# Substitutions in a minibinder against a rubrerythrin diiron-binding domain-containing protein

The target was a rubrerythrin diiron-binding domain-containing protein from unclassified Candidatus Omnitrophota.

Target sequence: MNSEQLRQMINRILTDVEEEDIGISLLSRHYQNREELSFFTETDREAVRQILEKLSKDSERHKAMLQDLIEFLGEKLHESRIS

Starting minibinder: MSSKKILRKLLKALGMEDEEEIEEKIESLEKNPEARERFFVDAFVKIQYKYLKQLAKLLKKARKNLGFSKENKAAKRLEKLIDEKFKILDRYEQ

In silico complex, binder last:
Amino acid sequence: MNSEQLRQMINRILTDVEEEDIGISLLSRHYQNREELSFFTETDREAVRQILEKLSKDSERHKAMLQDLIEFLGEKLHESRIS
Amino acid sequence: MSSKKILRKLLKALGMEDEEEIEEKIESLEKNPEARERFFVDAFVKIQYKYLKQLAKLLKKARKNLGFSKENKAAKRLEKLIDEKFKILDRYEQ
Repeated sequence: MNSEQLRQMINRILTDVEEEDIGISLLSRHYQNREELSFFTETDREAVRQILEKLSKDSERHKAMLQDLIEFLGEKLHESRIS
Repeated sequence: MSSKKILRKLLKALGMEDEEEIEEKIESLEKNPEARERFFVDAFVKIQYKYLKQLAKLLKKARKNLGFSKENKAAKRLEKLIDEKFKILDRYEQ
């Protein structure tokens, strides 16, 4: 992979990270508020809360993995410029 | 450390149980960033679809029970969120 390909991949992944931040923020603000889920029965409300938490935690994990990948690619970009 | 730990958790969440197979997969992914990116996207899409489908079923159940109150604004906001998430996931599969 040449340095231009590495830069393109890094830029694509940075865009994905920003989209994950927006999605995580929406999930956190909207569905930790008990009033937003009040139209569910109490049993279903708890199930929904747990699902929303799992979606948010999965998105945080995805973001962390993308950030680690950006660091790896940045190191490869530096190496490709040396050689 | 943190990358390997995250990958291990993700592989187990996807149903891989053989520790030796997990370690081989982790090593392969650590060496190949394009394969790692594809794996991250595929795993993310799979897990998000699973939970979104469950959420959509619960919302559909709740909307049936609302009857005349189908204009509930909180239910509409949740429906819009689910629809937007499905659209995002569909783009990742392209």

All structures and effects on binding were computed, not measured.

## Trial 1: p.Leu10Phe/p.Ala62Phe

The p.Leu10Phe/p.Ala62Phe change was predicted to hurt binding severely. In the starting design, Leu10 in helix 1 lay against target Met65, and Ala62 in helix 3 against target Phe39 and Phe40. The variant could not be placed reliably. Either new ring may have crowded the interface.

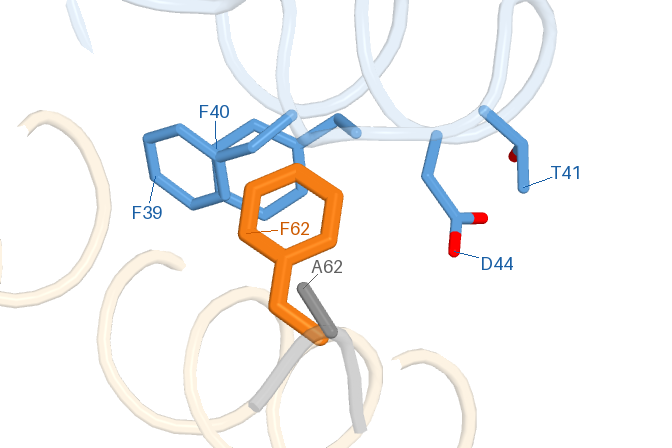
p.Ala62Phe near target Phe39 and Phe40, overlaid on the earlier pose, with the old side chain gray, the new one orange and target residues blue. Throughout, dashed lines are the polar contacts of just the one model drawn; the discussion ignores those that don't recur across predictions.

## Trial 2: p.Gln48Ile/p.Leu81Trp

It seemed from the model that p.Gln48Ile/p.Leu81Trp left affinity much lower. Binder Gln48 had hydrogen-bonded to target Asp58 and the target Leu55 backbone, while Leu81 in helix 4 touched target Leu27. No dependable pose emerged. Isoleucine's side chain cannot form those bonds, although tryptophan's bulk could also have been responsible.

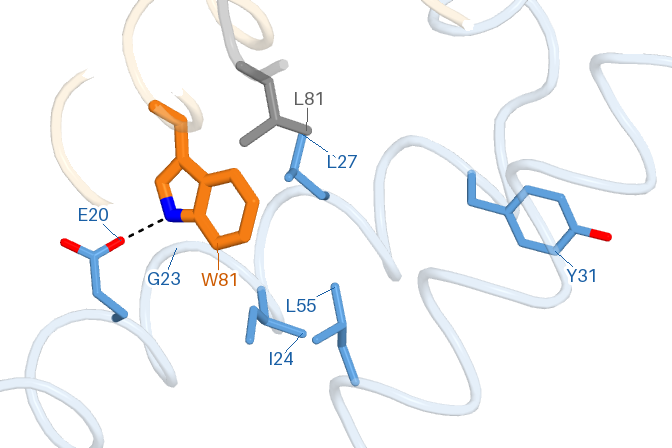
p.Leu81Trp near target Gly23, Leu27 and Tyr31.

## Trial 3: p.Phe44Tyr/p.Leu55Lys

Modelled with the target, p.Phe44Tyr/p.Leu55Lys appeared a far weaker binder. In helix 3, Phe44 had rested on target Glu20, Ser59 and His62, and Leu55 on target Val48. The variant's position was uncertain, and the substitutions' effects could not be separated. The starting design remained the current lead.

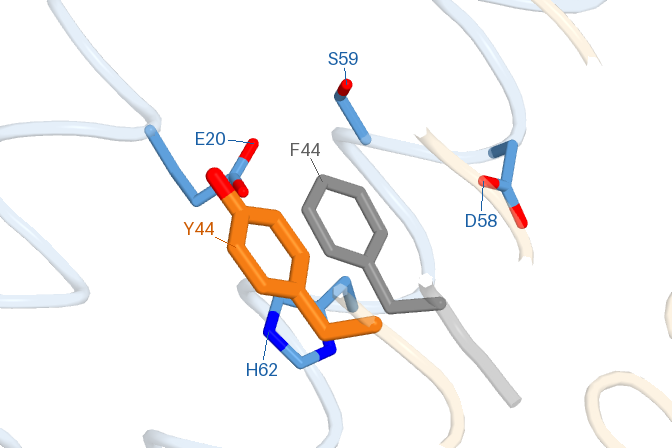
p.Phe44Tyr near target Glu20, Ser59 and His62, overlaid on the earlier pose.

## Trial 4: p.Ile6Asp

The p.Ile6Asp variant's predicted grip was tighter than before, and it became the current lead. In helix 1, Ile6 had contacted target Arg61 and Met65. Aspartate kept only the latter and approached the like-charged target Asp68, while binder Leu7 newly reached Met65. These contacts did not readily explain the gain.

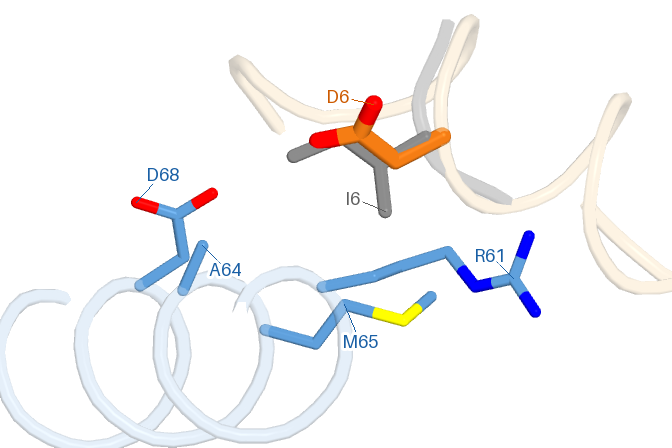
p.Ile6Asp near target Arg61, Met65 and Asp68.

## Trial 5: p.Leu10Trp

In silico, p.Leu10Trp lowered affinity. Binder Leu10 had touched target Met65; tryptophan also reached target Arg61 and His62 and hydrogen-bonded to target Asp58. The added contacts did not account for the loss, though the large ring may have fitted poorly.

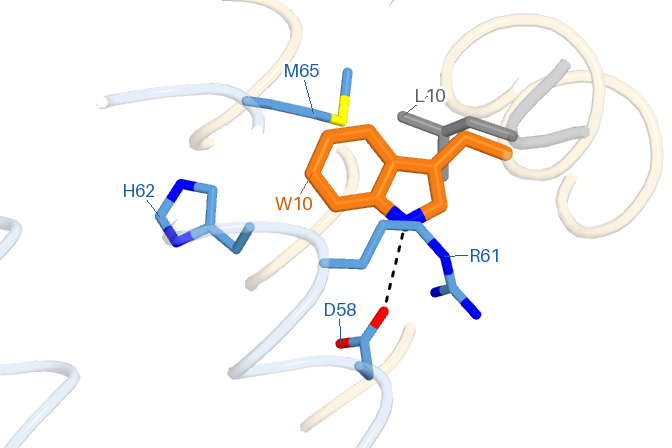
p.Leu10Trp near target Asp58, Arg61, His62 and Met65.

## Trial 6: p.Phe44Leu/p.Ala74Asn

Predicted binding under p.Phe44Leu/p.Ala74Asn was greatly impaired. Binder Leu44 kept target His62 but lost target Glu20 and Ser59, whereas Asn74 in helix 4 retained alanine's contacts with target Glu36 and Phe39. Binder Ile47 and Gln48 disengaged from target Asp58, and binder Leu7 from target Met65. Removing the ring plausibly loosened the interface, but neither substitution was isolated.

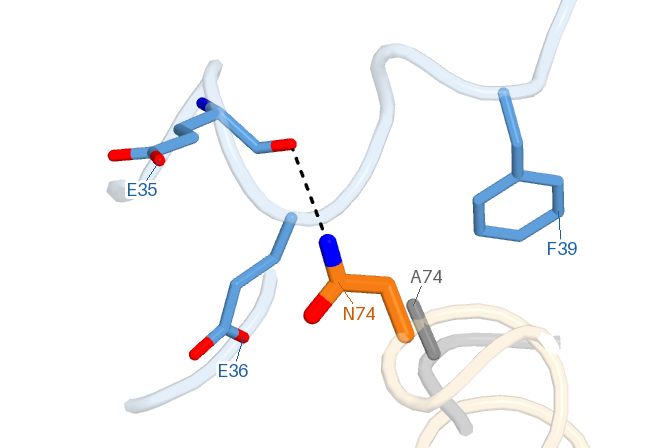
p.Ala74Asn near target Glu36 and Phe39.

## Trial 7: p.Arg91Lys

The p.Arg91Lys change hurt predicted binding badly. Arg91 in helix 4 had formed a salt bridge with target Glu19, but lysine made no lasting contact. Positive charge alone was apparently insufficient; arginine's longer reach and broad guanidinium group probably mattered.

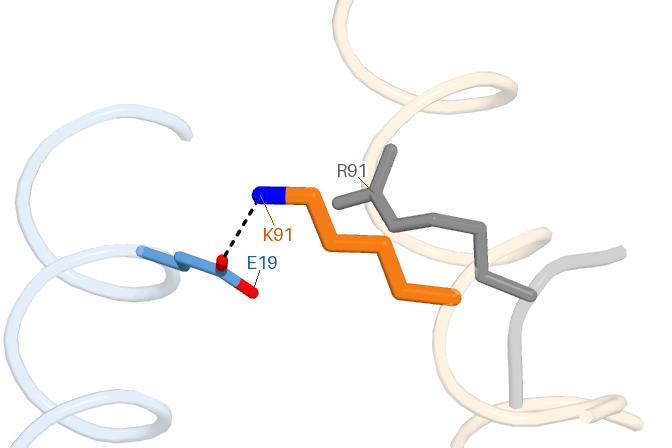
p.Arg91Lys near target Glu19.

## Trial 8: p.Leu10Ile/p.Arg77Thr

Calculations suggested that p.Leu10Ile/p.Arg77Thr left affinity far lower. Binder Ile10 still met target Met65, but Thr77 in helix 4 exchanged arginine's salt bridge to target Glu36 for contact with target His30. Smaller packing changes occurred elsewhere. The missing bridge was a plausible cause, although isoleucine's branching may have contributed.

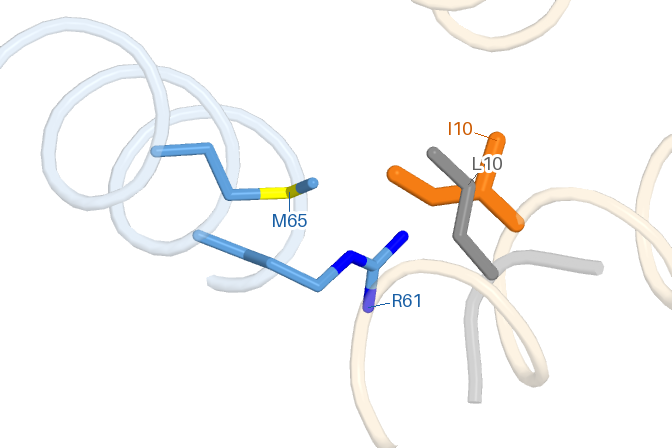
p.Leu10Ile near target Arg61 and Met65.

## Trial 9: p.Pro33Ala

In the modelled complex, p.Pro33Ala seemed no different as a binder. Pro33 in helix 3 had touched target Phe72 and Leu73; alanine retained only Phe72, suggesting that the second contact was dispensable. The substitution was not kept.

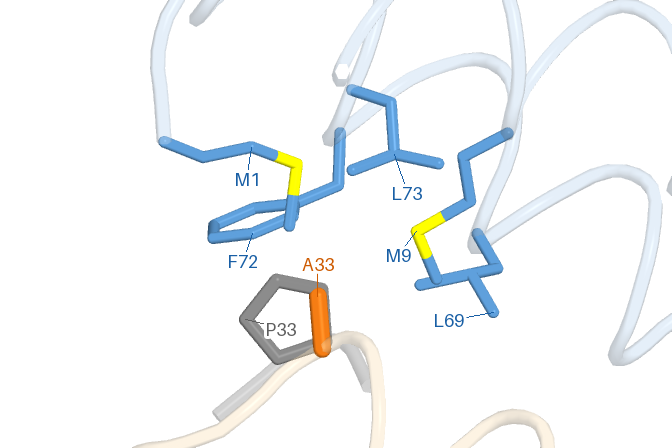
p.Pro33Ala near target Phe72 and Leu73.

## Trial 10: p.Glu37Val

The p.Glu37Val variant's computed grip was much looser. Glu37 in helix 3 had lain against target Met9 and Ile13 and formed a salt bridge with target Arg12, despite the nearby target Asp16. Valine touched only target Met9 and Leu69, and binder Leu7 and Arg36 also lost contacts. This site probably needed both glutamate's length and its charge.

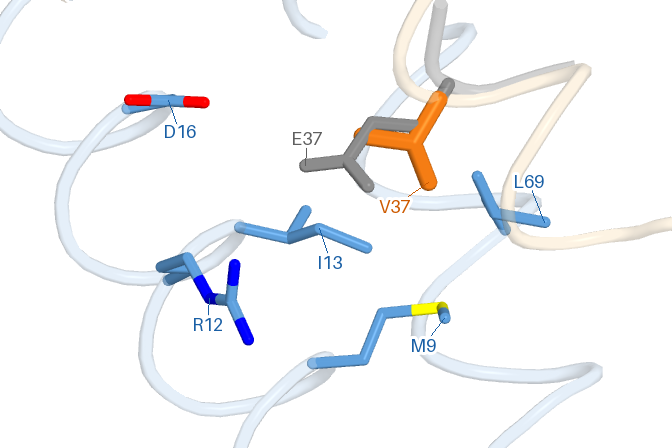
p.Glu37Val near target Met9, Arg12, Ile13 and Leu69.

## Trial 11: p.Leu78Phe

In silico, p.Leu78Phe left affinity essentially unaltered and was not adopted. Leu78 in helix 4 had contacted target Phe40; phenylalanine additionally reached target Leu37, Phe39, Val48 and Leu52. This hydrophobic pocket apparently accommodated the ring without rewarding it.

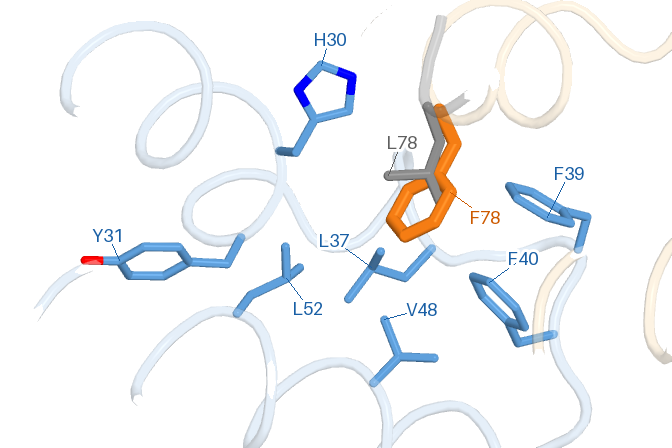
p.Leu78Phe near target Leu37, Phe39, Phe40, Val48 and Leu52.

## Trial 12: p.Phe44Tyr

Predicted binding under p.Phe44Tyr was preserved, and the current lead stood. Tyrosine kept the ring's contacts with target Glu20, Ser59 and His62 and added a hydrogen bond to Glu20. This tolerance implicated p.Leu55Lys in trial 3, perhaps through placing charge against target Val48, although that trial lacked p.Ile6Asp.

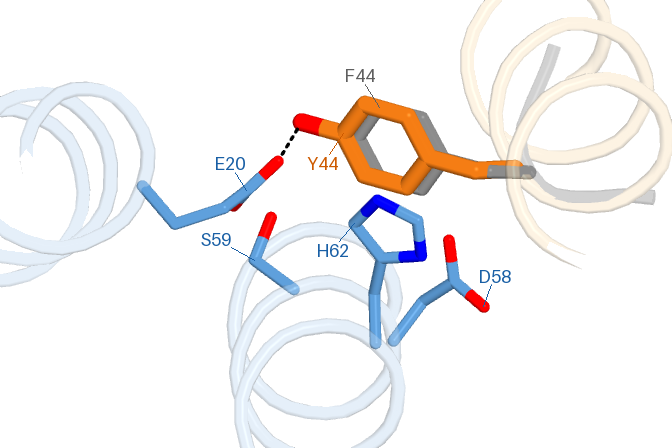
p.Phe44Tyr near target Glu20, Ser59 and His62.

## Trial 13: p.Lys85Arg/p.Tyr92Arg

The p.Lys85Arg/p.Tyr92Arg change helped predicted binding, and the variant became the current lead. Both original helix 4 residues had only grazed the target. Binder Arg85 formed a salt bridge with target Glu20 and a hydrogen bond with target Ser59, while binder Arg92 bridged to target Asp16, Glu19 and Glu20. Complementing this acidic patch probably drove the gain, though each arginine's share was unresolved.

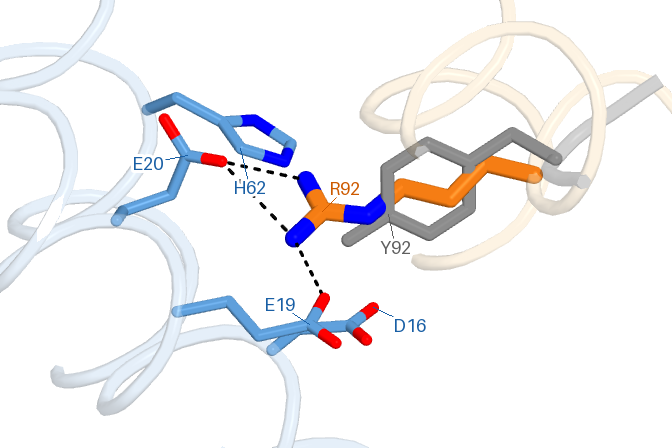
p.Tyr92Arg near target Asp16, Glu19 and Glu20.

## Trial 14: p.Met1Ser

It appeared that p.Met1Ser left computed affinity where it was. Neither residue at the binder's N-terminus engaged the target persistently, consistent with a position outside the interface. Methionine was retained.

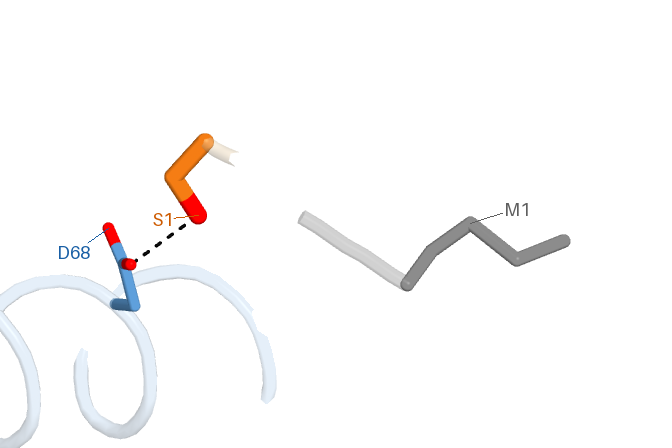
p.Met1Ser and target Asp68, with the old binder overlaid on the new pose.

## Trial 15: p.Ala62Gly

The p.Ala62Gly variant, modelled on the target, seemed an equivalent binder and was not kept. Glycine largely gave up alanine's contact with target Phe39 and Phe40. Binder Leu55 and Leu58 newly met target Ile51 and Ala47, respectively, which may have compensated.

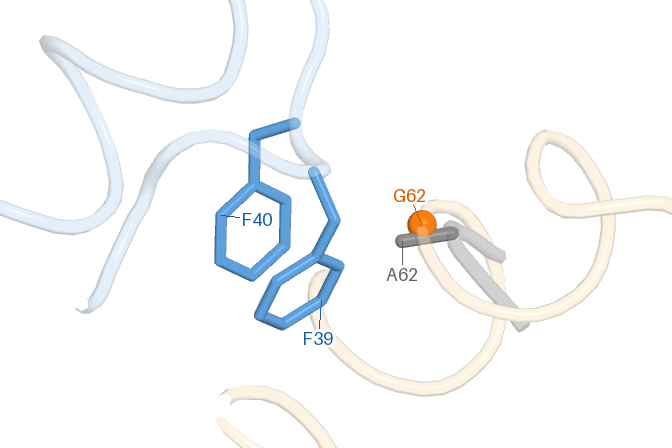
p.Ala62Gly near target Phe39 and Phe40.

## Trial 16: p.Phe44Ile

The p.Phe44Ile variant's predicted grip was looser than before. Like leucine earlier, isoleucine kept target His62 but lost target Glu20 and Ser59. Binder Ile47 left target Asp58, and binder Arg85 lost its hydrogen bond to target Ser59. Given the tolerance of tyrosine, this site appeared to need an aromatic ring's breadth.

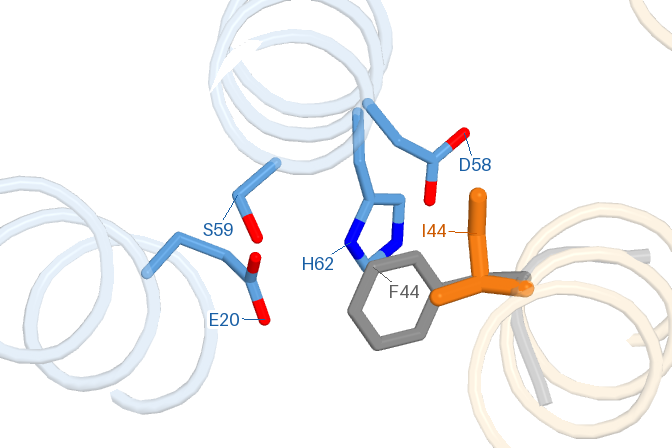
p.Phe44Ile near target Glu20, Ser59 and His62.

## Trial 17: p.Leu81Phe

In silico, p.Leu81Phe did not appreciably alter affinity. In the current lead, Leu81 touched target Leu26, Leu27 and His30; phenylalanine kept the two leucines amid small gains and losses elsewhere. Either hydrophobic side chain seemed adequate, and leucine stayed.

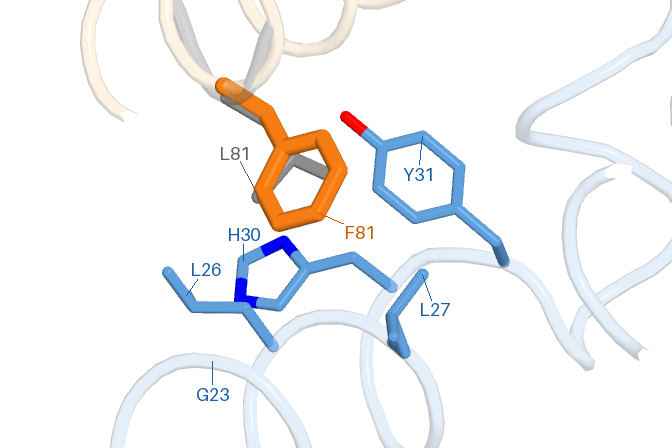
p.Leu81Phe near target Leu26, Leu27 and His30.

## Trial 18: p.Leu59Val

Modelled binding under p.Leu59Val was maintained. Leu59 in helix 3 had rested on target Phe39, whereas valine met target Phe40, apparently trading one hydrophobic contact for a similar one. The current lead was unchanged.

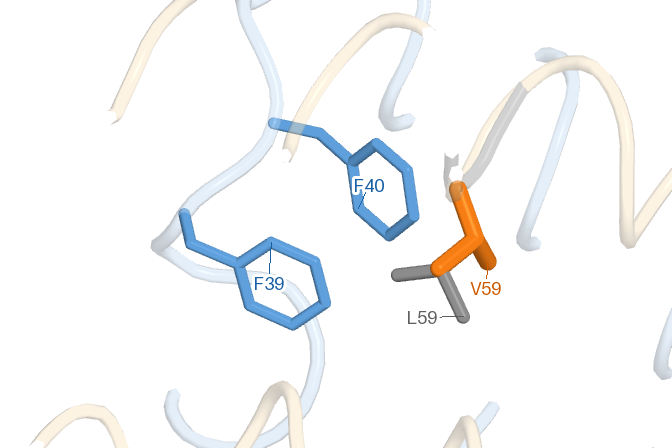
p.Leu59Val near target Phe39 and Phe40.

## Trial 19: p.Glu37Asp/p.Gln54Glu

The p.Glu37Asp/p.Gln54Glu change was predicted to hurt binding greatly. Binder Asp37 lost glutamate's contacts with target Met9, Arg12 and Ile13 and merely brushed target Leu69. Binder position 54 remained marginal to target Ile51, while binder Leu10 and Pro33 lost their packing. Aspartate was probably too short, consistent with trial 10, but the added charge at position 54 could not be excluded.

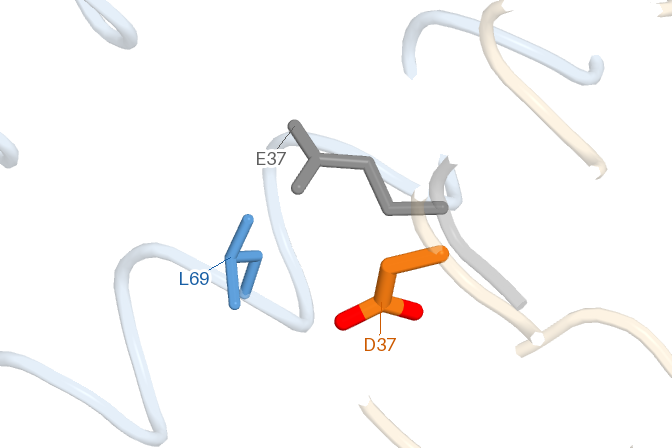
p.Glu37Asp and target Leu69, with the old binder overlaid on the new pose.

## Final design

The best design carried p.Ile6Asp/p.Lys85Arg/p.Tyr92Arg. It was predicted to bind far better than the starting design, with a confidently modelled interface.

Final sequence: MSSKKDLRKLLKALGMEDEEEIEEKIESLEKNPEARERFFVDAFVKIQYKYLKQLAKLLKKARKNLGFSKENKAAKRLEKLIDERFKILDRREQ

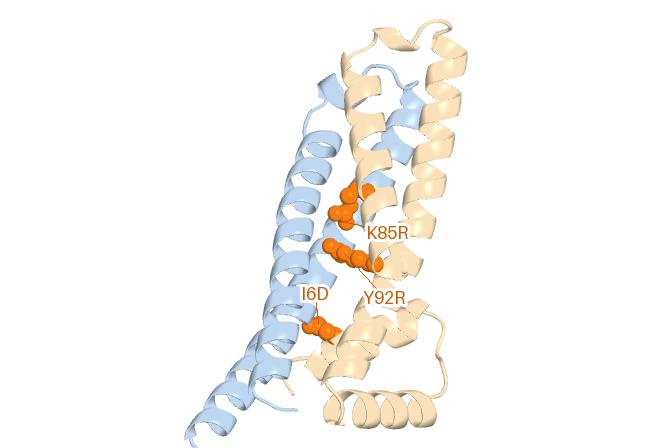
The final complex, with the target pale blue, the binder pale orange and the substituted side chains as orange spheres.

## What the predictions favored

The predictions favored arginines along binder helix 4: at position 91 and the jointly tested 85 and 92, facing target Asp16, Glu19 and Glu20, and probably at 77, facing target Glu36. In helix 3, they favored glutamate at 37 to reach target Arg12 and an aromatic ring at 44 against target Glu20, Ser59 and His62. Paired substitutions gave weaker support for a hydrogen-bonding glutamine at binder position 48 and a hydrophobic residue at 55. In helix 1, aspartate was preferred at 6, for unclear reasons, and leucine at 10.

Binder positions 59, 62, 78 and 81, facing the hydrophobic surface around target Leu27, Phe39 and Phe40, tolerated modest nonpolar changes without predicted benefit. The changes to avoid were lysine at binder position 91, shorter side chains at 37, aliphatic residues at 44 and tryptophan at 10. Additional contacts alone did not ensure stronger predicted binding.